Client: The target is a fungal Arf GTPase activating protein: MSNKELTKQEITDVFKKLKAARRENKACFDCGAKNPTWSSVTFGVYLCLDCSAVHRNMGVHITFESNRSVVLDSWTVDQLRIMKVSGNANAAEWFRAHGTGNYKDAKAKYTSSAGVKYRVRIKRLCVGVS

The starting nanobody, numbered sequentially: QVQLQESGGGLVQPGGSLRLSCAASGDVSSILAMGWYRQSPGKQRELVATIFRDGSTEHVYSVKGRFTISRENAKNAWYLQMNSLKPEDTGVYYCHAIDRRNRDSWGQGTQVTVSS

Backbone model:
């Protein structure tokens, strides 16, 4: 398990590649707003400012600021791996397959059994020999 | 955060059985899922089984039908019942928890040796 922090340029390059590879990552996972600048590392999805605030206000769910500034957005290799194994498309498919794809209430969606299993699943895909 | 302590490892003949235990202390109510991992010499640590807060379980294909993950809520304990053990099951077995803050907690590991 690696918790090394990356330079601002390294973080920028990773997100450039992730967004270039998957167009779904160029829109807010919850509301569809273009060019999201925030992320939920808990679920590995991209969010606009307003939707990231909703996630933060759901209590124990962790939303990390991304793409704002080096001072505020300290990213580790492990956190970027979550964004790589998840992403908006994979998350959307999971929630759709588990009957929660059309939820409008963020709290209901992300605290559901499907939400809990998804965040555990992507976390475990990134857990390795440390 | 939680602290985890494994027990129950040992030396067993092929075809034998062992039951591993994982005792949890600390903020146990924060646990979303518990799992067992194993690491064979020279290999990466690999997931063996998971039990979620809702009681549902998942096992990897290589142990399905032979291993069963379970929990005993009254004791804050989780178990891995291992039946029909094979030499390839040899390794160090780790208990692992993921909590509501997405933190990982690991036990120290317990050695399982299946001697052919």
């Amino acid at each position: 398990m690696s918790n090394k922090e990356l330079t601002k340029q390294e973080i920028t390059d990773v997100f450039k590649k992730l967004k270039a590879a998957r167009r779904e990552n160029k829109a807010c996972f919850d509301c569809g707003a273009k060019n999201p600048t925030w992320s939920s590392v808990t679920f590995g999805v991209y969010l606009c400012l307003d939707c990231s605030a909703v996630h933060r206000n759901m209590g124990v769910h962790i939303t990390f600021e991304s793409n704002r500034s080096v001072v505020l957005d300290s990213w580790t290799v492990d956190q970027l791996r979550i964004m790589k194994v998840s992403g908006n498309a994979n998350a959307a498919e999971w929630f759709r397959a588990h009957g929660t794809g059309n939820y409008k209430d963020a709290k209901a969606k992300y605290t559901s059994s499907a939400g809990v299993k998804y965040r555990v699943r992507i976390k475990r895909l990134c857990v390795g020999v440390s | 955060q939680v602290q985890l302590q494994e027990s129950g490892g040992g030396l067993v003949q092929p075809g034998g059985s062992l039951r591993l235990s994982c005792a949890a202390s600390g903020d146990v109510s924060s646990i979303l899922a518990m799992g067992w991992y194993r690491q064979s010499p020279g290999k990466q640590r690999e997931l063996v089984a998971t039990i979620f807060r809702d009681g549902s379980t998942e096992h990897v294909y290589s142990v399905k039908g032979r291993f069963t993950i379970s929990r005993e809520n009254a004791k804050n304990a989780w178990y891995l019942q291992m039946n029909s053990l094979k030499p390839e099951d040899t390794g160090v077995y780790y208990c692992h928890a993921i909590d509501r803050r997405n933190r990982d907690s690991w036990g120290q590991g317990t050695q399982v040796t299946v001697s052919s």

Consultant: All structures and binding effects here are computed estimates, untested by experiment.

Client: Do the binder mutations I98→V and R101→W push affinity up or down?

Consultant: Neither, by prediction, so the starting sequence remains the working design. In CDR3, I98 rests against the target's V120, K123 and R124, while the shorter valine keeps only K123. W101 reaches target F64, where arginine merely grazed R119, so gains may offset losses.

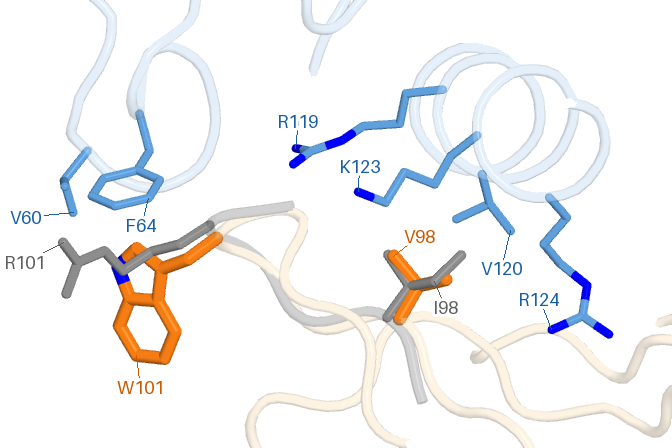
I98→V and R101→W near target F64, V120 and K123, with old side chains gray, new ones orange and target residues blue. In every panel, a dashed line is a polar contact in that particular model; some don't hold up in repeat predictions, and the text doesn't count them.

Client: Does F52→Y with R100→S compromise binding?

Consultant: No, it's a predicted improvement, and becomes the working design. In CDR2, tyrosine lies against target K117 and V120 as phenylalanine did, and S100 keeps the backbone hydrogen bond to target R119. These unchanged contacts don't explain the gain.

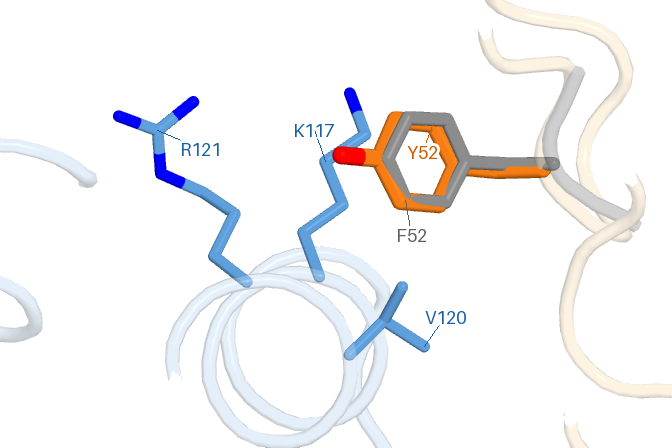
F52→Y beside target K117, V120 and R121.

Client: What verdict would you give Y52→F, E58→A and S100→H?

Consultant: Unfavorable; modeled binding goes down. Alanine gives up the salt bridge from CDR2's E58 to target R121, and the binder sits differently: F52 moves toward target R119 and K123, and residue 100's backbone bond switches to R124. The lost charge pair may have held the orientation.

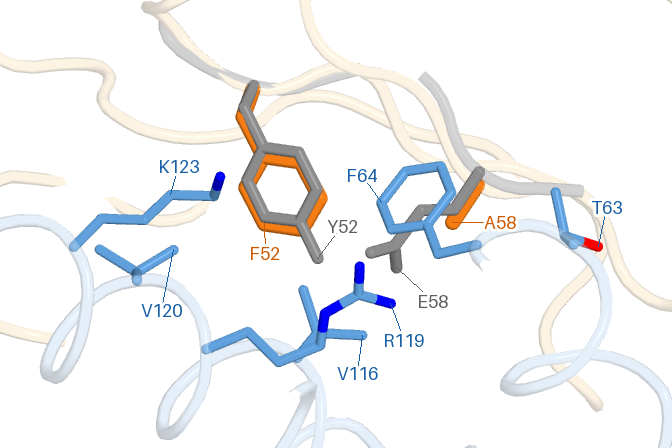
Y52→F and E58→A with target R119, V120 and K123.

Client: Are L32→Q, M34→F and S56→Q likely to hurt the interaction?

Consultant: Yes, they likely hurt it. In CDR1, Q32 keeps leucine's contact with target V116 but loses R119, and F34 only brushes R124. Q56 preserves the hydrogen bond to target K117, but binder D54 loses its bond to S113. Polar glutamine may suit that patch less than leucine.

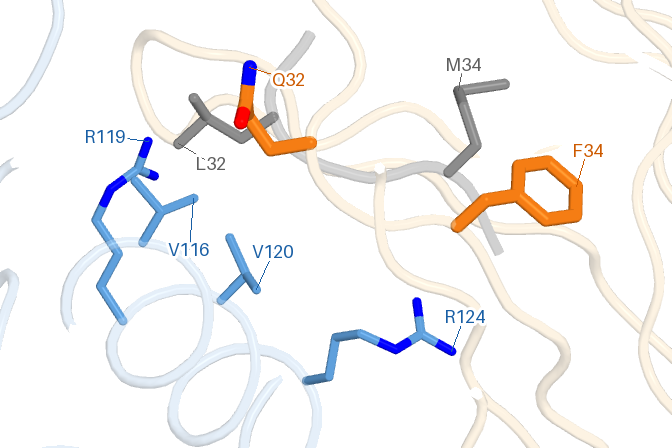
L32→Q and M34→F near target V116, R119 and R124.

Client: Would the binder bind better or worse after S56→Q and H96→D?

Consultant: Neither; it should be similar, so the working design stays. Q56 adds packing to its hydrogen bond with target K117, but binder D54 loses its salt bridge there. D96 hardly reaches target R124, where histidine had no steady contact, while binder Y37 gains a hydrogen bond to that arginine.

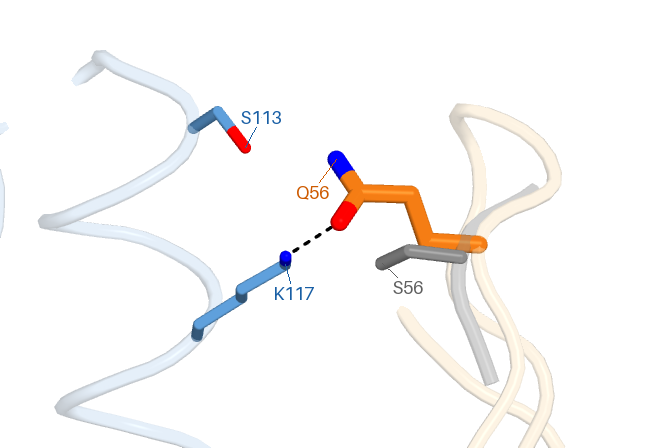
S56→Q beside target S113 and K117.

Client: Do S56→E, S100→R and N102→D move affinity up or down?

Consultant: Sharply up, in the prediction, and we carry all three forward. E56 turns serine's hydrogen bond with target K117 into a salt bridge and also bonds to target H98. D102 likewise upgrades asparagine's bond with target R119 to a salt bridge. R100 has no steady contact, while framework Y37 now engages target R124. Matching acids to this basic helix plausibly helps, though no mutation is isolated.

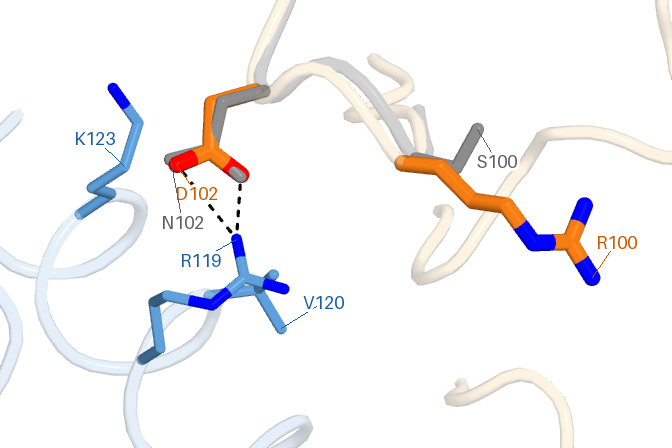
N102→D and S100→R near target R119, V120 and K123.

Client: Does A33→L with G35→Y compromise binding?

Consultant: Yes, severely, by prediction. Both small CDR1 residues sit just within reach of target R124, and A33 also skims V120. The mutant has no reliable placement on the target, suggesting too little room for this bulk.

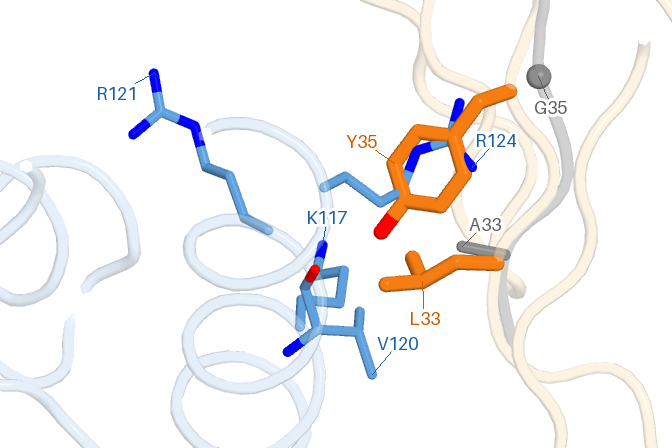
G35→Y and A33→L overlaid on the earlier pose, near target V120 and R124.

Client: How would you judge G35→A with D54→G?

Consultant: Very unfavorable; computed binding falls steeply. Glycine removes D54's packing and salt bridge with target K117, A35 loses the light touch on R124, and the binder adopts another pose. Either the missing charge or the added methyl could be responsible.

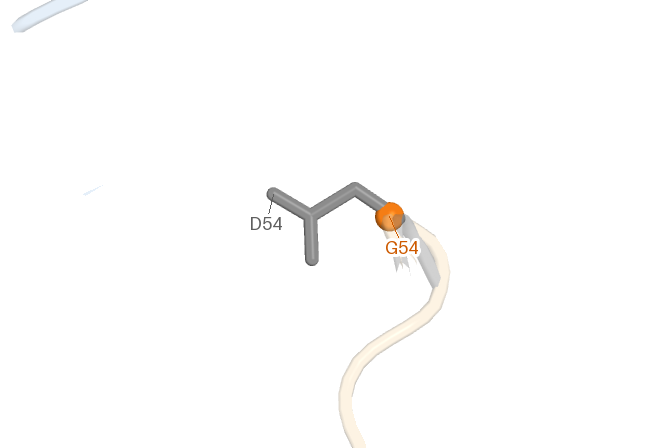
D54→G, with no target residue near enough to draw.

Client: Could G35→T with Y52→F hurt the interaction?

Consultant: Yes, it likely hurts a great deal. F52 keeps target K117 and V120 but loses the contact Y52 now makes with W94. T35 still only grazes target R124, yet the binder shifts, and framework Y37, Q44 and L47 lose packing around the helix's end. Threonine may act as a wedge.

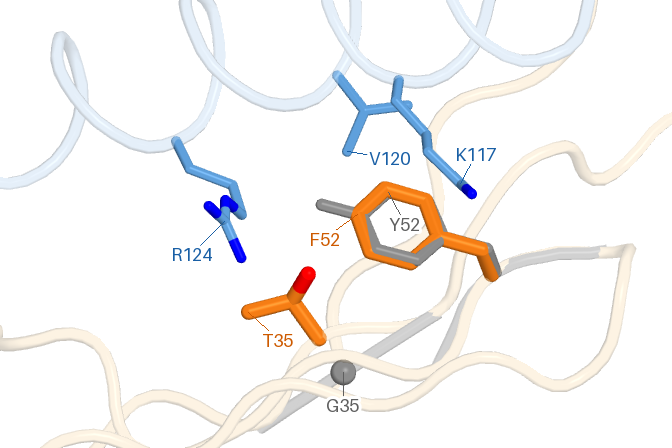
Y52→F and G35→T near target K117, V120 and R124.

Client: Is binding better or worse after G35→A, Y52→R and H96→R?

Consultant: Much worse, the models suggest, and no convincing complex emerges. Y52 had nestled against target W94, K117 and V120, and H96 had hydrogen-bonded to R124. Arginines there would face positive charges, so repulsion is plausible, though position 35 also changes.

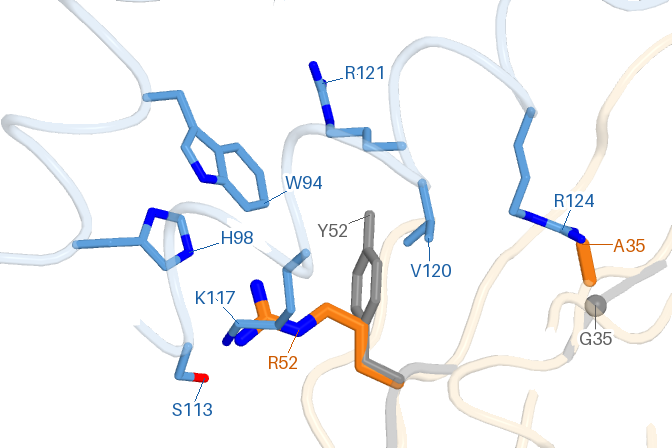
Y52→R and G35→A overlaid on the earlier pose, near target W94, K117 and R124.

Client: Which way do E58→G and I98→T push affinity?

Consultant: Far down, as modeled. Glycine forfeits E58's salt bridge with target R121 and its packing on W94, which binder Y52 loses too. T98 trades hydrophobic contact with target V120 and K123 for a hydrogen bond to R124, apparently too little compensation.

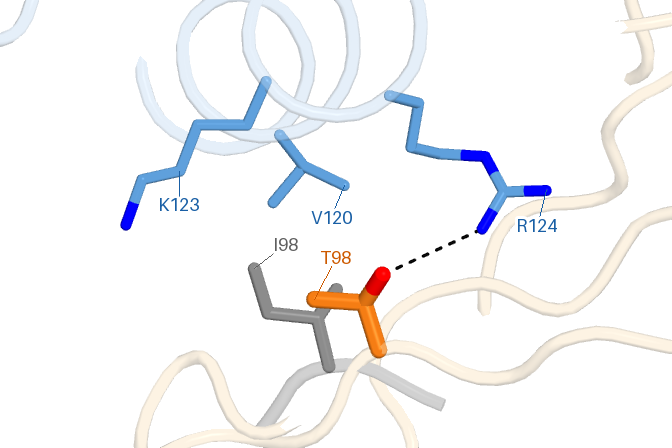
I98→T beside target V120, K123 and R124.

Client: Does T50→E with D54→N compromise binding?

Consultant: Yes, the predicted loss is large. In CDR2, E50 replaces threonine's hydrogen bond to target R124 with a salt bridge, but neutral N54 lets go of K117. Framework contacts with target R124, L125 and G128 also disappear. An extra acid seemingly cannot make up for disturbing this fit.

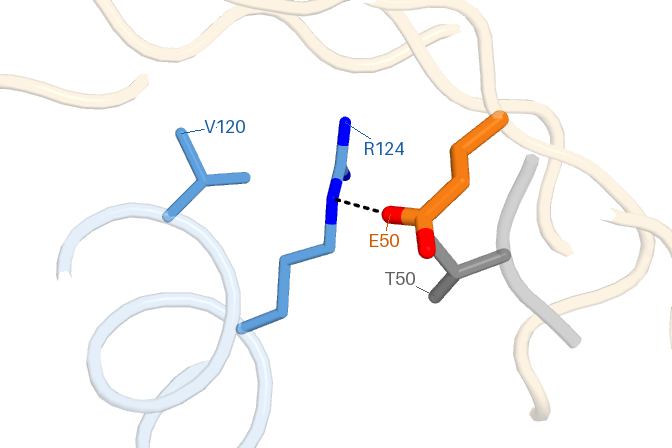
T50→E beside target V120 and R124.

Client: What's your verdict on L32→D and E58→R?

Consultant: Unfavorable; expected binding drops. The binder reorients, with D32 leaving target V116 and pairing with R124. R58 abandons target W94 and R121 for T42, landing near the like-charged R119. Reversing the charge that faced R121 probably disfavors the earlier pose.

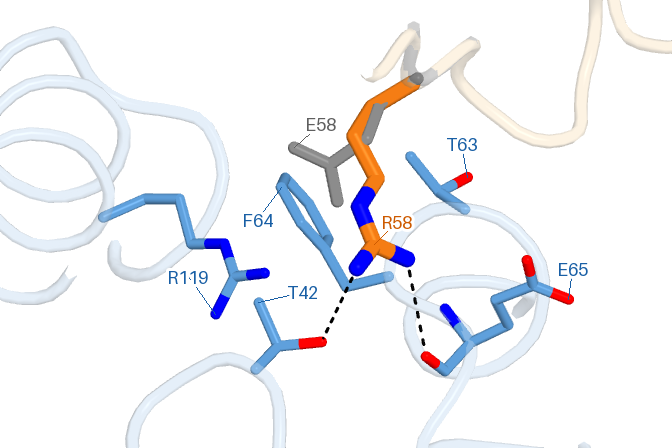
E58→R near target T42 and R119.

Client: Are Y52→W and E56→Y likely to hurt?

Consultant: Yes, probably badly; the mutant finds no dependable pose. Tryptophan may be too large for tyrosine's place among target W94, K117 and V120, and Y56 cannot reproduce glutamate's salt bridge with K117.

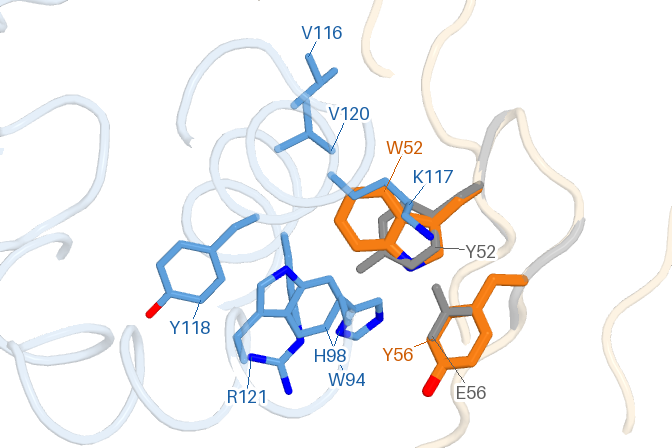
Y52→W and E56→Y overlaid on the earlier pose, near target W94, H98 and K117.

Client: Would binding be better or worse after Y52→E and E56→N?

Consultant: Far worse, by prediction. In a different pose, E52 pairs with target R119 and K123 but leaves W94 and K117, while N56 loses both K117 and H98. New salt bridges apparently don't replace the ring and its neighboring acid.

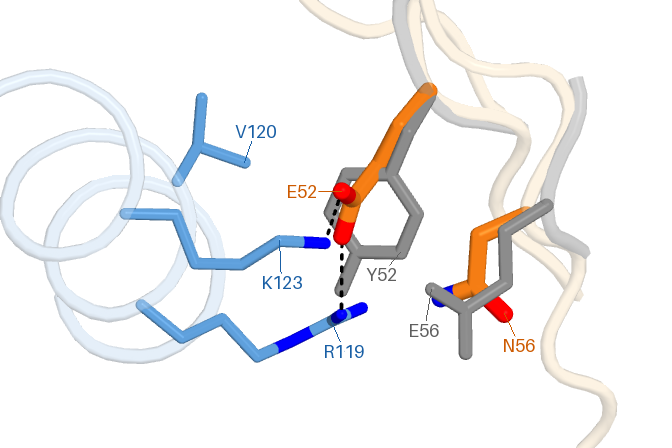
Y52→E and E56→N near target R119, V120 and K123.

Client: Do H96→D and D104→Q send affinity up or down?

Consultant: Up, in the models, and both are kept. D96 converts histidine's hydrogen bond with target R124 into a salt bridge. Q104 skims target R124 and V127, where aspartate had no steady contact, and binder D102 loses its packing on K123. H96→D formed no such bridge in the earlier, neutral mutant, so its value may depend on its surroundings.

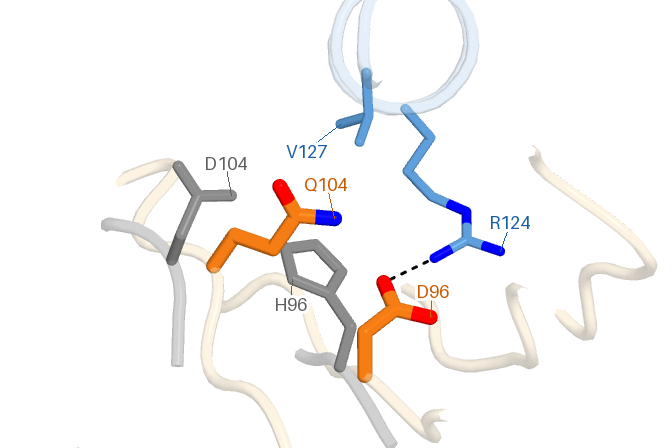
H96→D and D104→Q near target R124 and V127.

Client: Which design comes out best overall?

Consultant: That last mutant, predicted to bind far better than the start, with a confidently modeled interface. It carries F52→Y, S56→E, H96→D, N102→D and D104→Q: QVQLQESGGGLVQPGGSLRLSCAASGDVSSILAMGWYRQSPGKQRELVATIYRDGETEHVYSVKGRFTISRENAKNAWYLQMNSLKPEDTGVYYCDAIDRRDRQSWGQGTQVTVSS

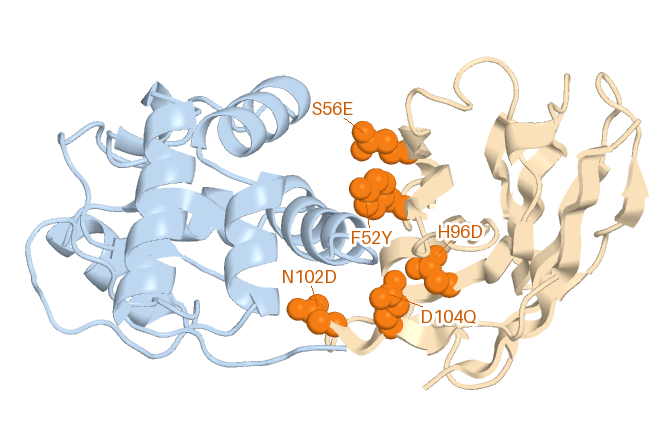
The final complex, target pale blue and binder pale orange, with side chains that differ from the start as orange spheres.

Client: What does this target want from a binder?

Consultant: The predictions favor acids placed against its basic helix: binder D54 and E56 at target K117, E58 at R121, D102 at R119 and D96 at R124. They favor tyrosine at binder position 52, against target W94, K117 and V120, with hydrophobic L32 on V116 and I98 on V120. Binder T50 and Y37 hydrogen-bond to target R124, while framework L47, W106 and Q44 cover L125, V127 and G128.

Since the mutations came in groups, individual blame is uncertain. Still, the models argue against enlarging binder A33 or G35, removing the CDR2 acids, replacing Y52, putting arginine opposite the helix's positive charges, or adding acids at the expense of existing packing.